# Mutations in a minibinder against a Desulfovibrionaceae Hpt domain

A phenylalanine at the end of a helix marks the binding site on this target, an Hpt domain-containing protein from Desulfovibrionaceae. Nearby, nonpolar side chains lie among acidic ones. All structures and outcomes here are computed, and none has been tested by experiment.

Target sequence: MTINKHKQPDHFDLESAMVRFAQDYELLDEAIAIFKEEAPKHLTAIKRCLGQNKFTEASTHAHTLKSECAAVGAAKAQAISSTMEKTTAAGNFKQALDILPELEQRVAEAVMTLPESTEFMVKPPTSLFQK

Starting binder, 83 residues: DEDFDFRAAIREGRRAIREFKRDMRRGEVDRRDLRRFIRYVRREFSRLLRYARNDREFEEARDFLIFFIVSRFNSDNDDFFRR

Computed backbone of the complex, before any changes:
Amino acid sequence: MTINKHKQPDHFDLESAMVRFAQDYELLDEAIAIFKEEAPKHLTAIKRCLGQNKFTEASTHAHTLKSECAAVGAAKAQAISSTMEKTTAAGNFKQALDILPELEQRVAEAVMTLPESTEFMVKPPTSLFQK
Amino acid sequence: DEDFDFRAAIREGRRAIREFKRDMRRGEVDRRDLRRFIRYVRREFSRLLRYARNDREFEEARDFLIFFIVSRFNSDNDDFFRR
């Protein structure tokens, strides 16, 4: 999946993310790298906490995942993470299990889709001639 | 610098992030302030990574950036969030 998928603005909004990072594409790249490494760990932790009835801890992981999704513009994953945060904070085990598959799907999509570098959003293609 | 105080840098950076969040909530941050602060966070993260001496300090550097992310993108009813 290419980053130029303009037909799906609701799924990924890197332009808005770049605005929030004040066009510092290097820091946004670091936020993307952290998301790719950390988001799967938060999913694993949520699943473990649900199996152990540790709902407050699960909600903390969902909260962090939500913020990491927001930073990189992963809008669908962000929305489901927010729902998971609220659901686990309320101790609703059944509902948490019901929404977990979609959360996993949206995080996996974001991990697969987000680019390693966002420099192209700030520097035009002619920047290839920079030293 | 060989006398880089890793823990002090973490403490100072976290304090700066909290102060910046407070300034944003008060409406005291314009675009230039945001740009300057983002650059500061990037520079401090790079310094922490450069001076980290073991796995624990690398994790603490990453935790610093995560703290910025959570603080920046988790403010209730903040104009800087896309909700």
């Amino acid at each position: 999946m290419t980053i130029n998928k303009h037909k799906q603005p609701d799924h990924f909004d890197l332009e808005s993310a770049m605005v929030r990072f004040a066009q510092d594409y290097e820091l946004l790249d670091e936020a993307i790298a952290i998301f790719k490494e950390e988001a799967p760990k938060h999913l694993t932790a949520i699943k473990r906490c649900l199996g152990q009835n540790k709902f407050t801890e699960a909600s903390t992981h969902a909260h962090t995942l939500k913020s990491e999704c927001a930073a990189v513009g992963a809008a669908k994953a962000q929305a489901i993470s927010s729902t998971m945060e609220k659901t686990t904070a309320a101790g609703n085990f059944k509902q948490a299990l019901d929404i977990l598959p979609e959360l996993e799907q949206r995080v996996a999509e974001a991990v697969m889709t987000l680019p390693e570098s966002t420099e192209f959003m700030v520097k035009p293609p002619t920047s290839l001639f920079q030293k | 610098d060989e006398d880089f105080d890793f823990r002090a840098a973490i403490r100072e950076g976290r304090r700066a992030i909290r102060e910046f969040k407070r300034d944003m909530r008060r409406g005291e941050v314009d675009r230039r302030d945001l740009r300057r602060f983002i650059r500061y966070v990037r520079r401090e993260f790079s310094r922490l990574l450069r001076y980290a001496r073991n796995d624990r300090e690398f994790e603490e550097a990453r935790d610093f950036l995560i703290f910025f992310i959570v603080s920046r993108f988790n403010s209730d009813n903040d104009d800087f969030f896309r909700r």

Every mutation is in the binder, and each mutant is made from and compared with the incumbent, the best design so far.

## Helix 2 and the target's Val19–Glu30 stretch

Phe45→Lys is predicted to diminish binding sharply. Phe45 rests against target Glu30, and although lysine could in principle pair with that carboxylate, the mutant has no reliable docked structure. Nonpolar bulk may matter more here than opposite charge.

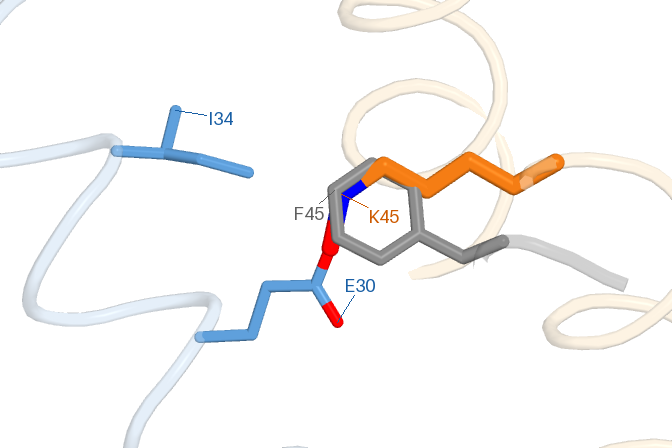
Phe45→Lys near target Glu30 and Ile34, with the old side chain gray, the new one orange and target residues blue. Throughout, dashed lines are the polar contacts of just the one model drawn; only those that persist from model to model count as bonds in the text.

Leu34→Arg is expected to reduce affinity. Leucine sits against target Ala22, whereas arginine only grazes target Val19 and Arg20. The mutant probably gives up a small hydrophobic contact for little return.

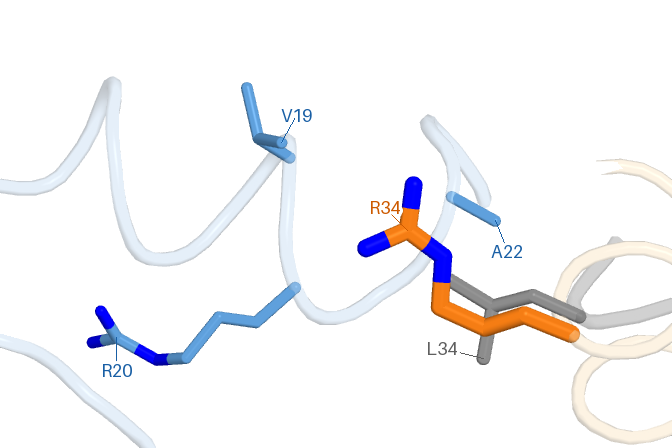
Leu34→Arg with target Val19, Arg20 and Ala22.

With Arg42→Glu, binding is predicted to diminish greatly. Arg42 forms salt bridges with target Asp24 and Glu26 and lies along target Leu27. Glutamate would face those acids with a like charge, which likely explains why no dependable complex emerges.

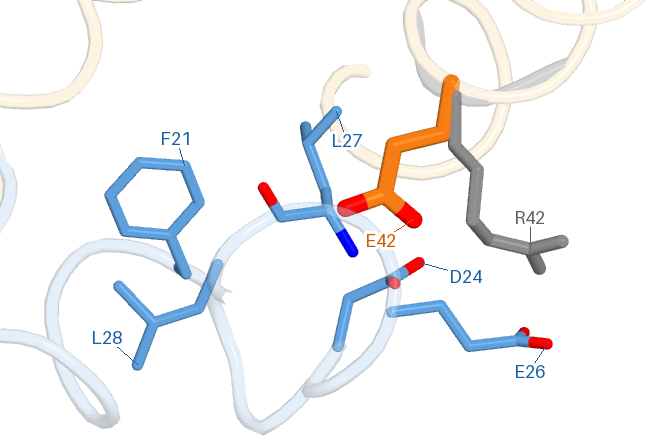
Arg42→Glu, laid onto the earlier design's pose, with target Phe21, Asp24, Glu26, Leu27 and Leu28.

Phe45→Met is expected to reduce affinity steeply. The ring's contact with target Glu30 gives way to an uncertain pose. Methionine is nonpolar but flexible, so hydrophobicity alone seems insufficient here.

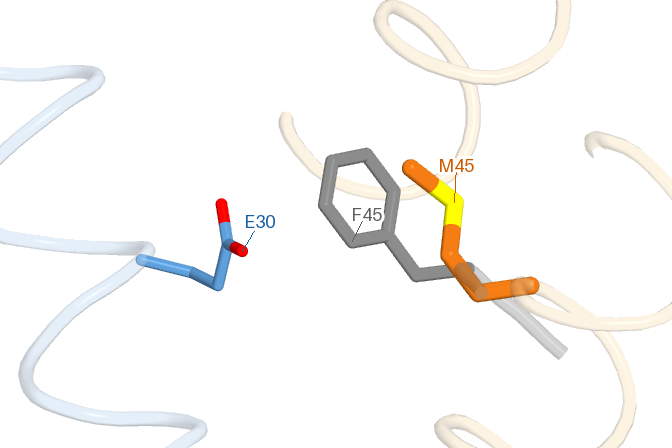
Phe45→Met beside target Glu30.

## The acidic patches and the target's Phe21

Arg62→Lys is predicted to boost binding greatly. Lysine keeps arginine's salt bridges to target Glu37 and Glu38 and adds packing against target Ile34 and Glu37. That closer fit may outweigh new like-charge approaches, from Lys62 to target Lys41 and from binder Glu59 to the same glutamates. This mutant becomes the incumbent.

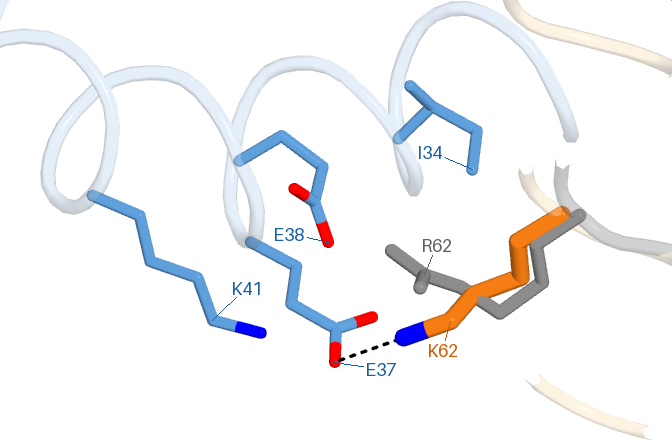
Arg62→Lys among target Ile34, Glu37, Glu38 and Lys41.

Arg42→Glu, now on the Lys62 background, is again expected to reduce affinity severely. The bridges to target Asp24 and Glu26 are forfeited and docking is unreliable, so the gain on helix 3 does not appear to compensate.

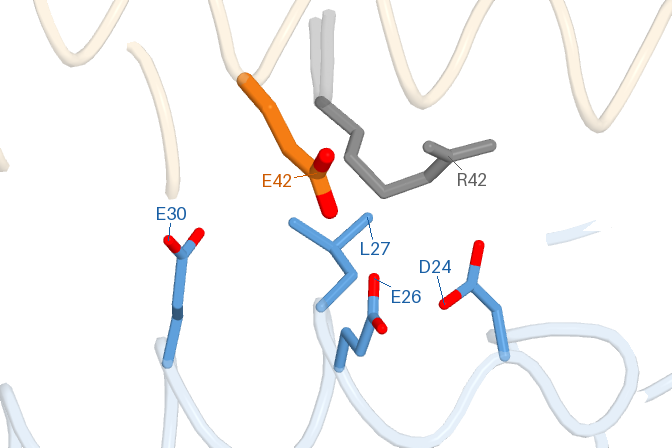
Arg42→Glu with target Asp24, Glu26, Leu27 and Glu30.

Together, Ile38→Asn, Phe80→Arg and Phe81→Tyr are predicted to diminish binding. Asn38 trades isoleucine's packing against target Phe21 for a hydrogen bond to its backbone. Arg80 pairs with target Glu85, and Tyr81 brushes target Thr60 and Thr64. Meanwhile, binder Arg35, Val41 and Arg42 lose packing with target Ala22, Leu27 and Asp24, respectively. The polar gains may not repay a looser helix 2, though no single mutation can be blamed.

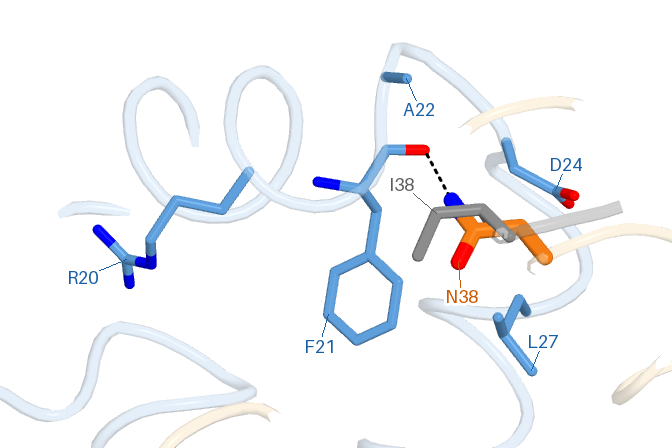
Ile38→Asn with target Arg20, Phe21, Ala22, Asp24 and Leu27.

## Helices 3 and 4 and their connecting loop

The combination of Arg72→Leu, Asn74→Pro and Asp79→Ala is expected to enhance affinity. Asn74 only skims target His63 and Ser67, while proline settles against target Lys66 and Ala70. Leu72 gives up arginine's hydrogen bond to the backbone of target Arg20, position 79 has no lasting contact in either form, and binder Phe68 gains contact with target Phe21. Better nonpolar packing is a plausible cause, but the credit cannot be divided. All three mutations are carried forward.

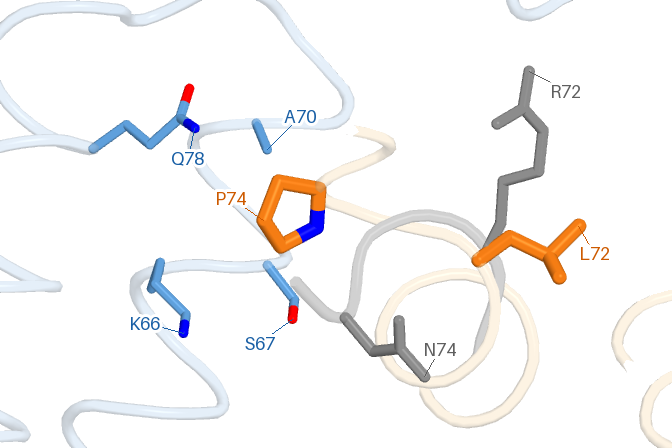
Asn74→Pro and Arg72→Leu, with the old binder laid onto the new pose, near target Lys66, Ser67, Ala70 and Gln78.

For Phe45→Val, Ile69→Pro and Phe73→Leu together, binding is predicted to diminish drastically. Besides the Phe45 contact with target Glu30, they disturb Ile69, which nestles among target Ala31, Ser67, Glu68 and Ala71, and Phe73, which covers target Arg20, Phe21, Ala70 and Ala71. No credible pose remains. Proline may distort helix 3, and the smaller side chains may leave gaps.

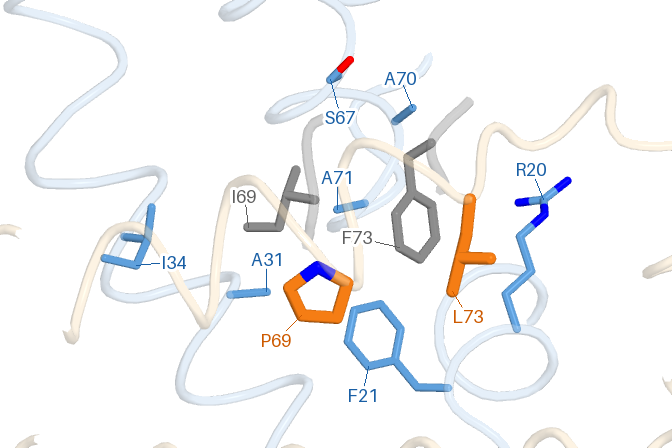
Ile69→Pro and Phe73→Leu, laid onto the earlier design's pose, with target Arg20, Phe21, Ala31, Ile34, Ser67, Ala70 and Ala71.

Leu65→Lys is expected to reduce affinity markedly. Leucine lies against target Glu30 and Ile34, and the mutant cannot be placed with confidence. Burying a charge beside that isoleucine probably costs more than the nearby acid can return.

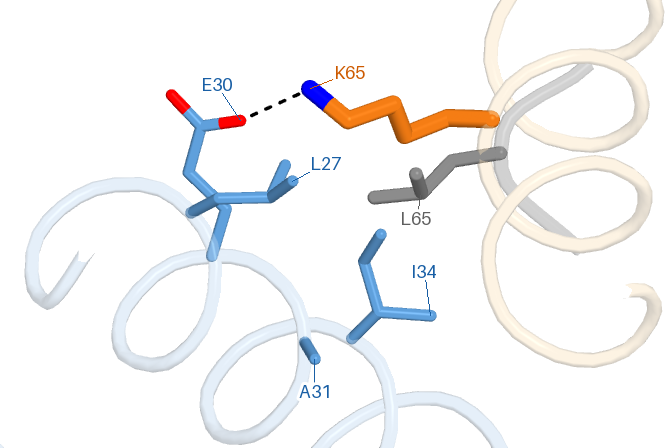
Leu65→Lys with target Leu27, Glu30, Ala31 and Ile34.

Phe81→Val is predicted to diminish binding. In the incumbent the ring reaches target Val19, while valine, presumably too short, makes no persistent contact.

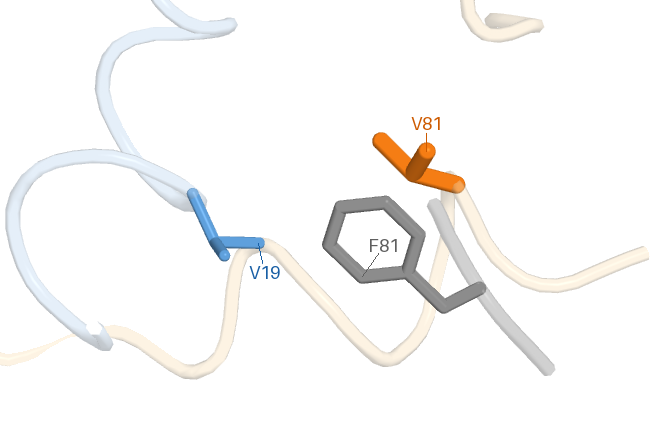
Phe81→Val near target Val19.

Affinity is expected to be enhanced by Asn77→Ile. Asparagine has no stable partner on the target, but isoleucine leans on target Arg20, which also gains a salt bridge from binder Asp78. Engaging both the hydrocarbon stem and the charged tip of that arginine may more than offset the lost contact between binder Leu34 and target Ala22. This mutant is the new incumbent.

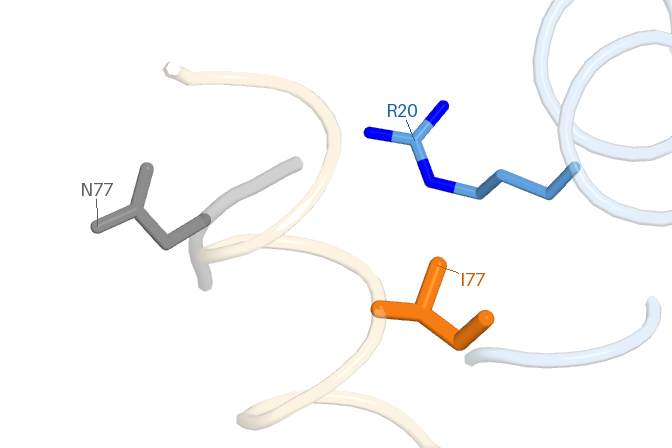
Asn77→Ile beside target Arg20, with the old binder laid onto the new pose.

## The central face and its flanks

Glu59→Leu, Leu65→Val and Pro74→Ile are jointly predicted to diminish binding greatly. Removing Glu59 should ease repulsion from target Glu37 and Glu38, yet no trustworthy complex forms. Valine may fall short of target Glu30 and Ile34, or isoleucine may fit less well than proline at target Lys66 and Ala70; the effects cannot be separated.

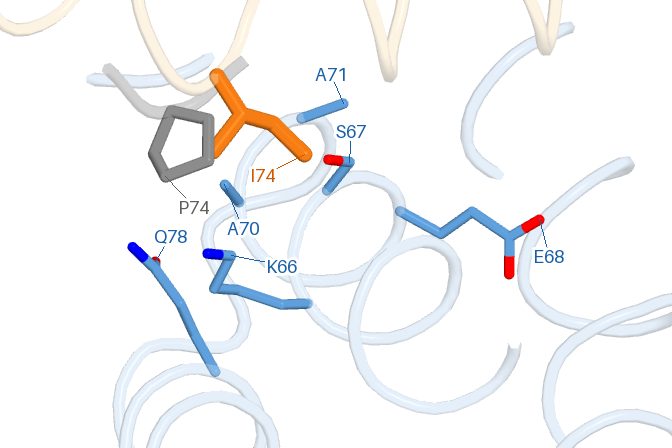
Pro74→Ile, laid onto the earlier design's pose, with target Lys66, Ser67, Glu68, Ala70, Ala71 and Gln78.

The mutant bearing Arg35→Phe, Phe68→Val and Pro74→Ile is expected to reduce affinity substantially. Phe35 touches target Ala22 as arginine did, and binder Ile38 gains that contact too, but Val68 loses the ring's hold on target Phe21 and Leu27. Ile74 meets target Ser67 and Ala70, where proline met Lys66 and Ala70. Binder Phe73 loses its backbone hydrogen bond to target Ser67 and its contact with Ala70, and binder Ile69 parts from target Glu68. The centre of the interface appears to loosen, with no one mutation isolated as the cause.

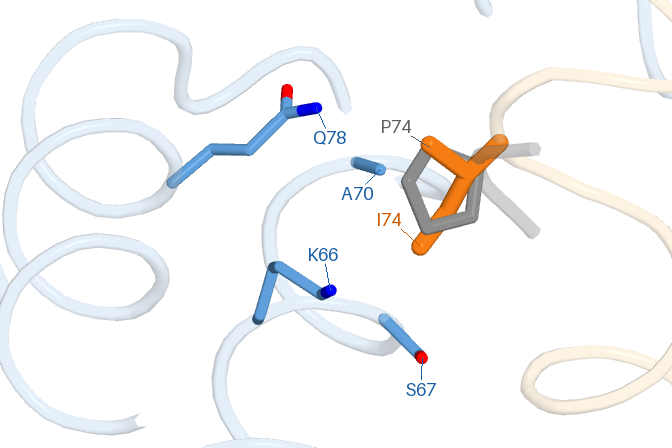
Pro74→Ile with target Lys66, Ser67, Ala70 and Gln78.

Combining Phe45→His, Lys62→Trp and Leu65→Arg is predicted to diminish binding severely. The original residues line target Glu30, Ile34 and Glu37, and the mutant finds no convincing pose. Tryptophan cannot keep the salt bridge to target Glu37, and Arg65 may suffer as Lys65 does.

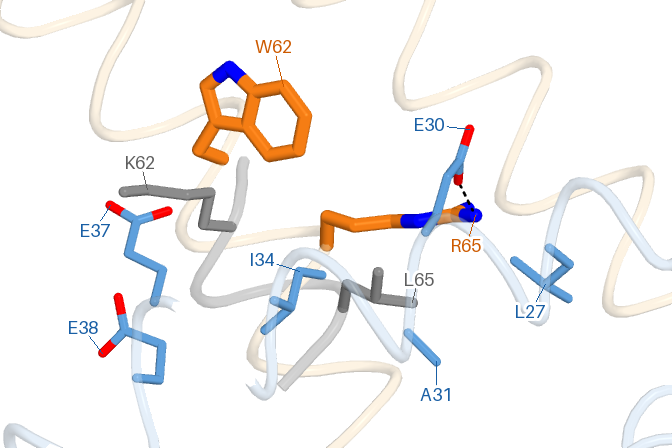
Leu65→Arg and Lys62→Trp with target Leu27, Glu30, Ala31, Ile34, Glu37 and Glu38.

Phe45→Leu is expected to leave affinity about unchanged. Leucine keeps the contact with target Glu30, so an aromatic ring seems unnecessary. Its branched shape may mimic phenylalanine better than methionine does, although the contacts do not settle this and the backgrounds differ. The incumbent retains Phe45.

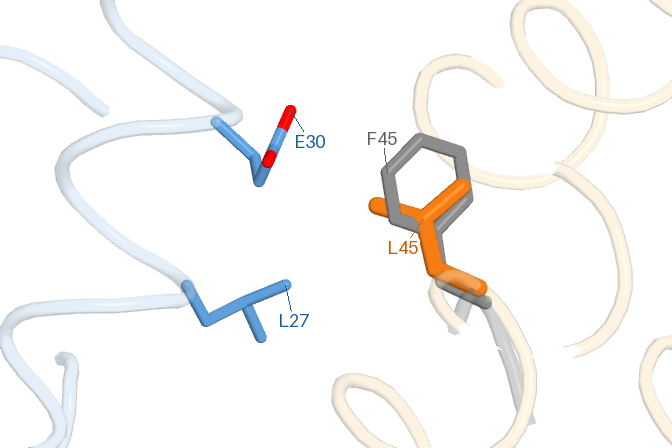
Phe45→Leu with target Leu27 and Glu30.

Arg42→Tyr, Leu65→Tyr and Phe81→Met together are expected to reduce affinity sharply. Tyr42 cannot form the salt bridges to target Asp24 and Glu26, Tyr65 may crowd target Glu30 and Ile34, and Met81 replaces the ring lying against target Val19 and Arg20. With the docking uncertain, any of these could contribute.

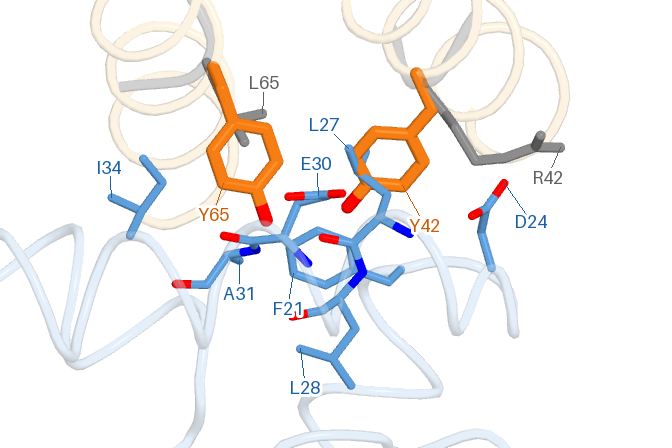
Arg42→Tyr and Leu65→Tyr, laid onto the earlier design's pose, with target Phe21, Asp24, Leu27, Leu28, Glu30, Ala31 and Ile34.

## The interface as a whole

The best design carries Arg62→Lys, Arg72→Leu, Asn74→Pro, Asn77→Ile and Asp79→Ala. It is predicted to bind far better than the starting design, with a confidently modelled interface.

Final binder: DEDFDFRAAIREGRRAIREFKRDMRRGEVDRRDLRRFIRYVRREFSRLLRYARNDREFEEAKDFLIFFIVSLFPSDIDAFFRR

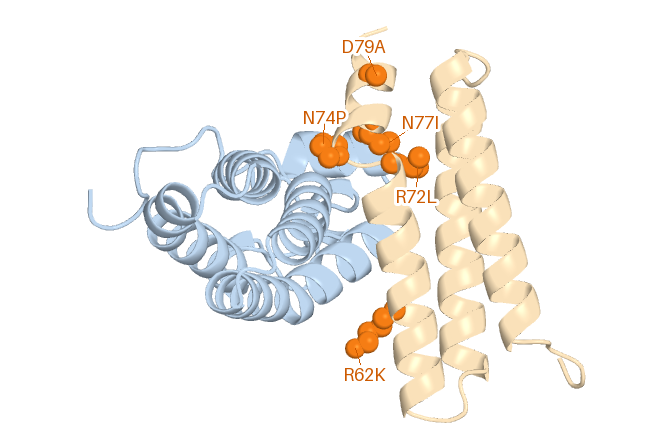
The final complex, with the target pale blue, the binder pale orange and side chains that differ from the start as orange spheres.

The predictions favor a nonpolar centre over target Phe21, Leu27, Ala31, Ile34, Ala70 and Ala71, supplied by binder Ile38, Leu65, Phe68, Ile69 and Phe73. Apart from Leu65, these are varied only in combinations, so their individual weights are uncertain. Beside target Glu30, binder position 45 suits phenylalanine or leucine.

At the edges, the predictions favor positive charge facing the acids: binder Arg42 at target Asp24 and Glu26, and lysine over arginine at position 62, by target Glu37. On helix 4 they favor Ile77 and Asp78 at target Arg20, a large side chain such as Phe81 reaching target Val19, and, less certainly, Pro74 at target Lys66 and Ala70.

They disfavor an acid at binder position 42, arginine at 34, methionine at 45 and valine at 81. They also disfavor lysine at 45 or 65, even though target Glu30 lies next to both.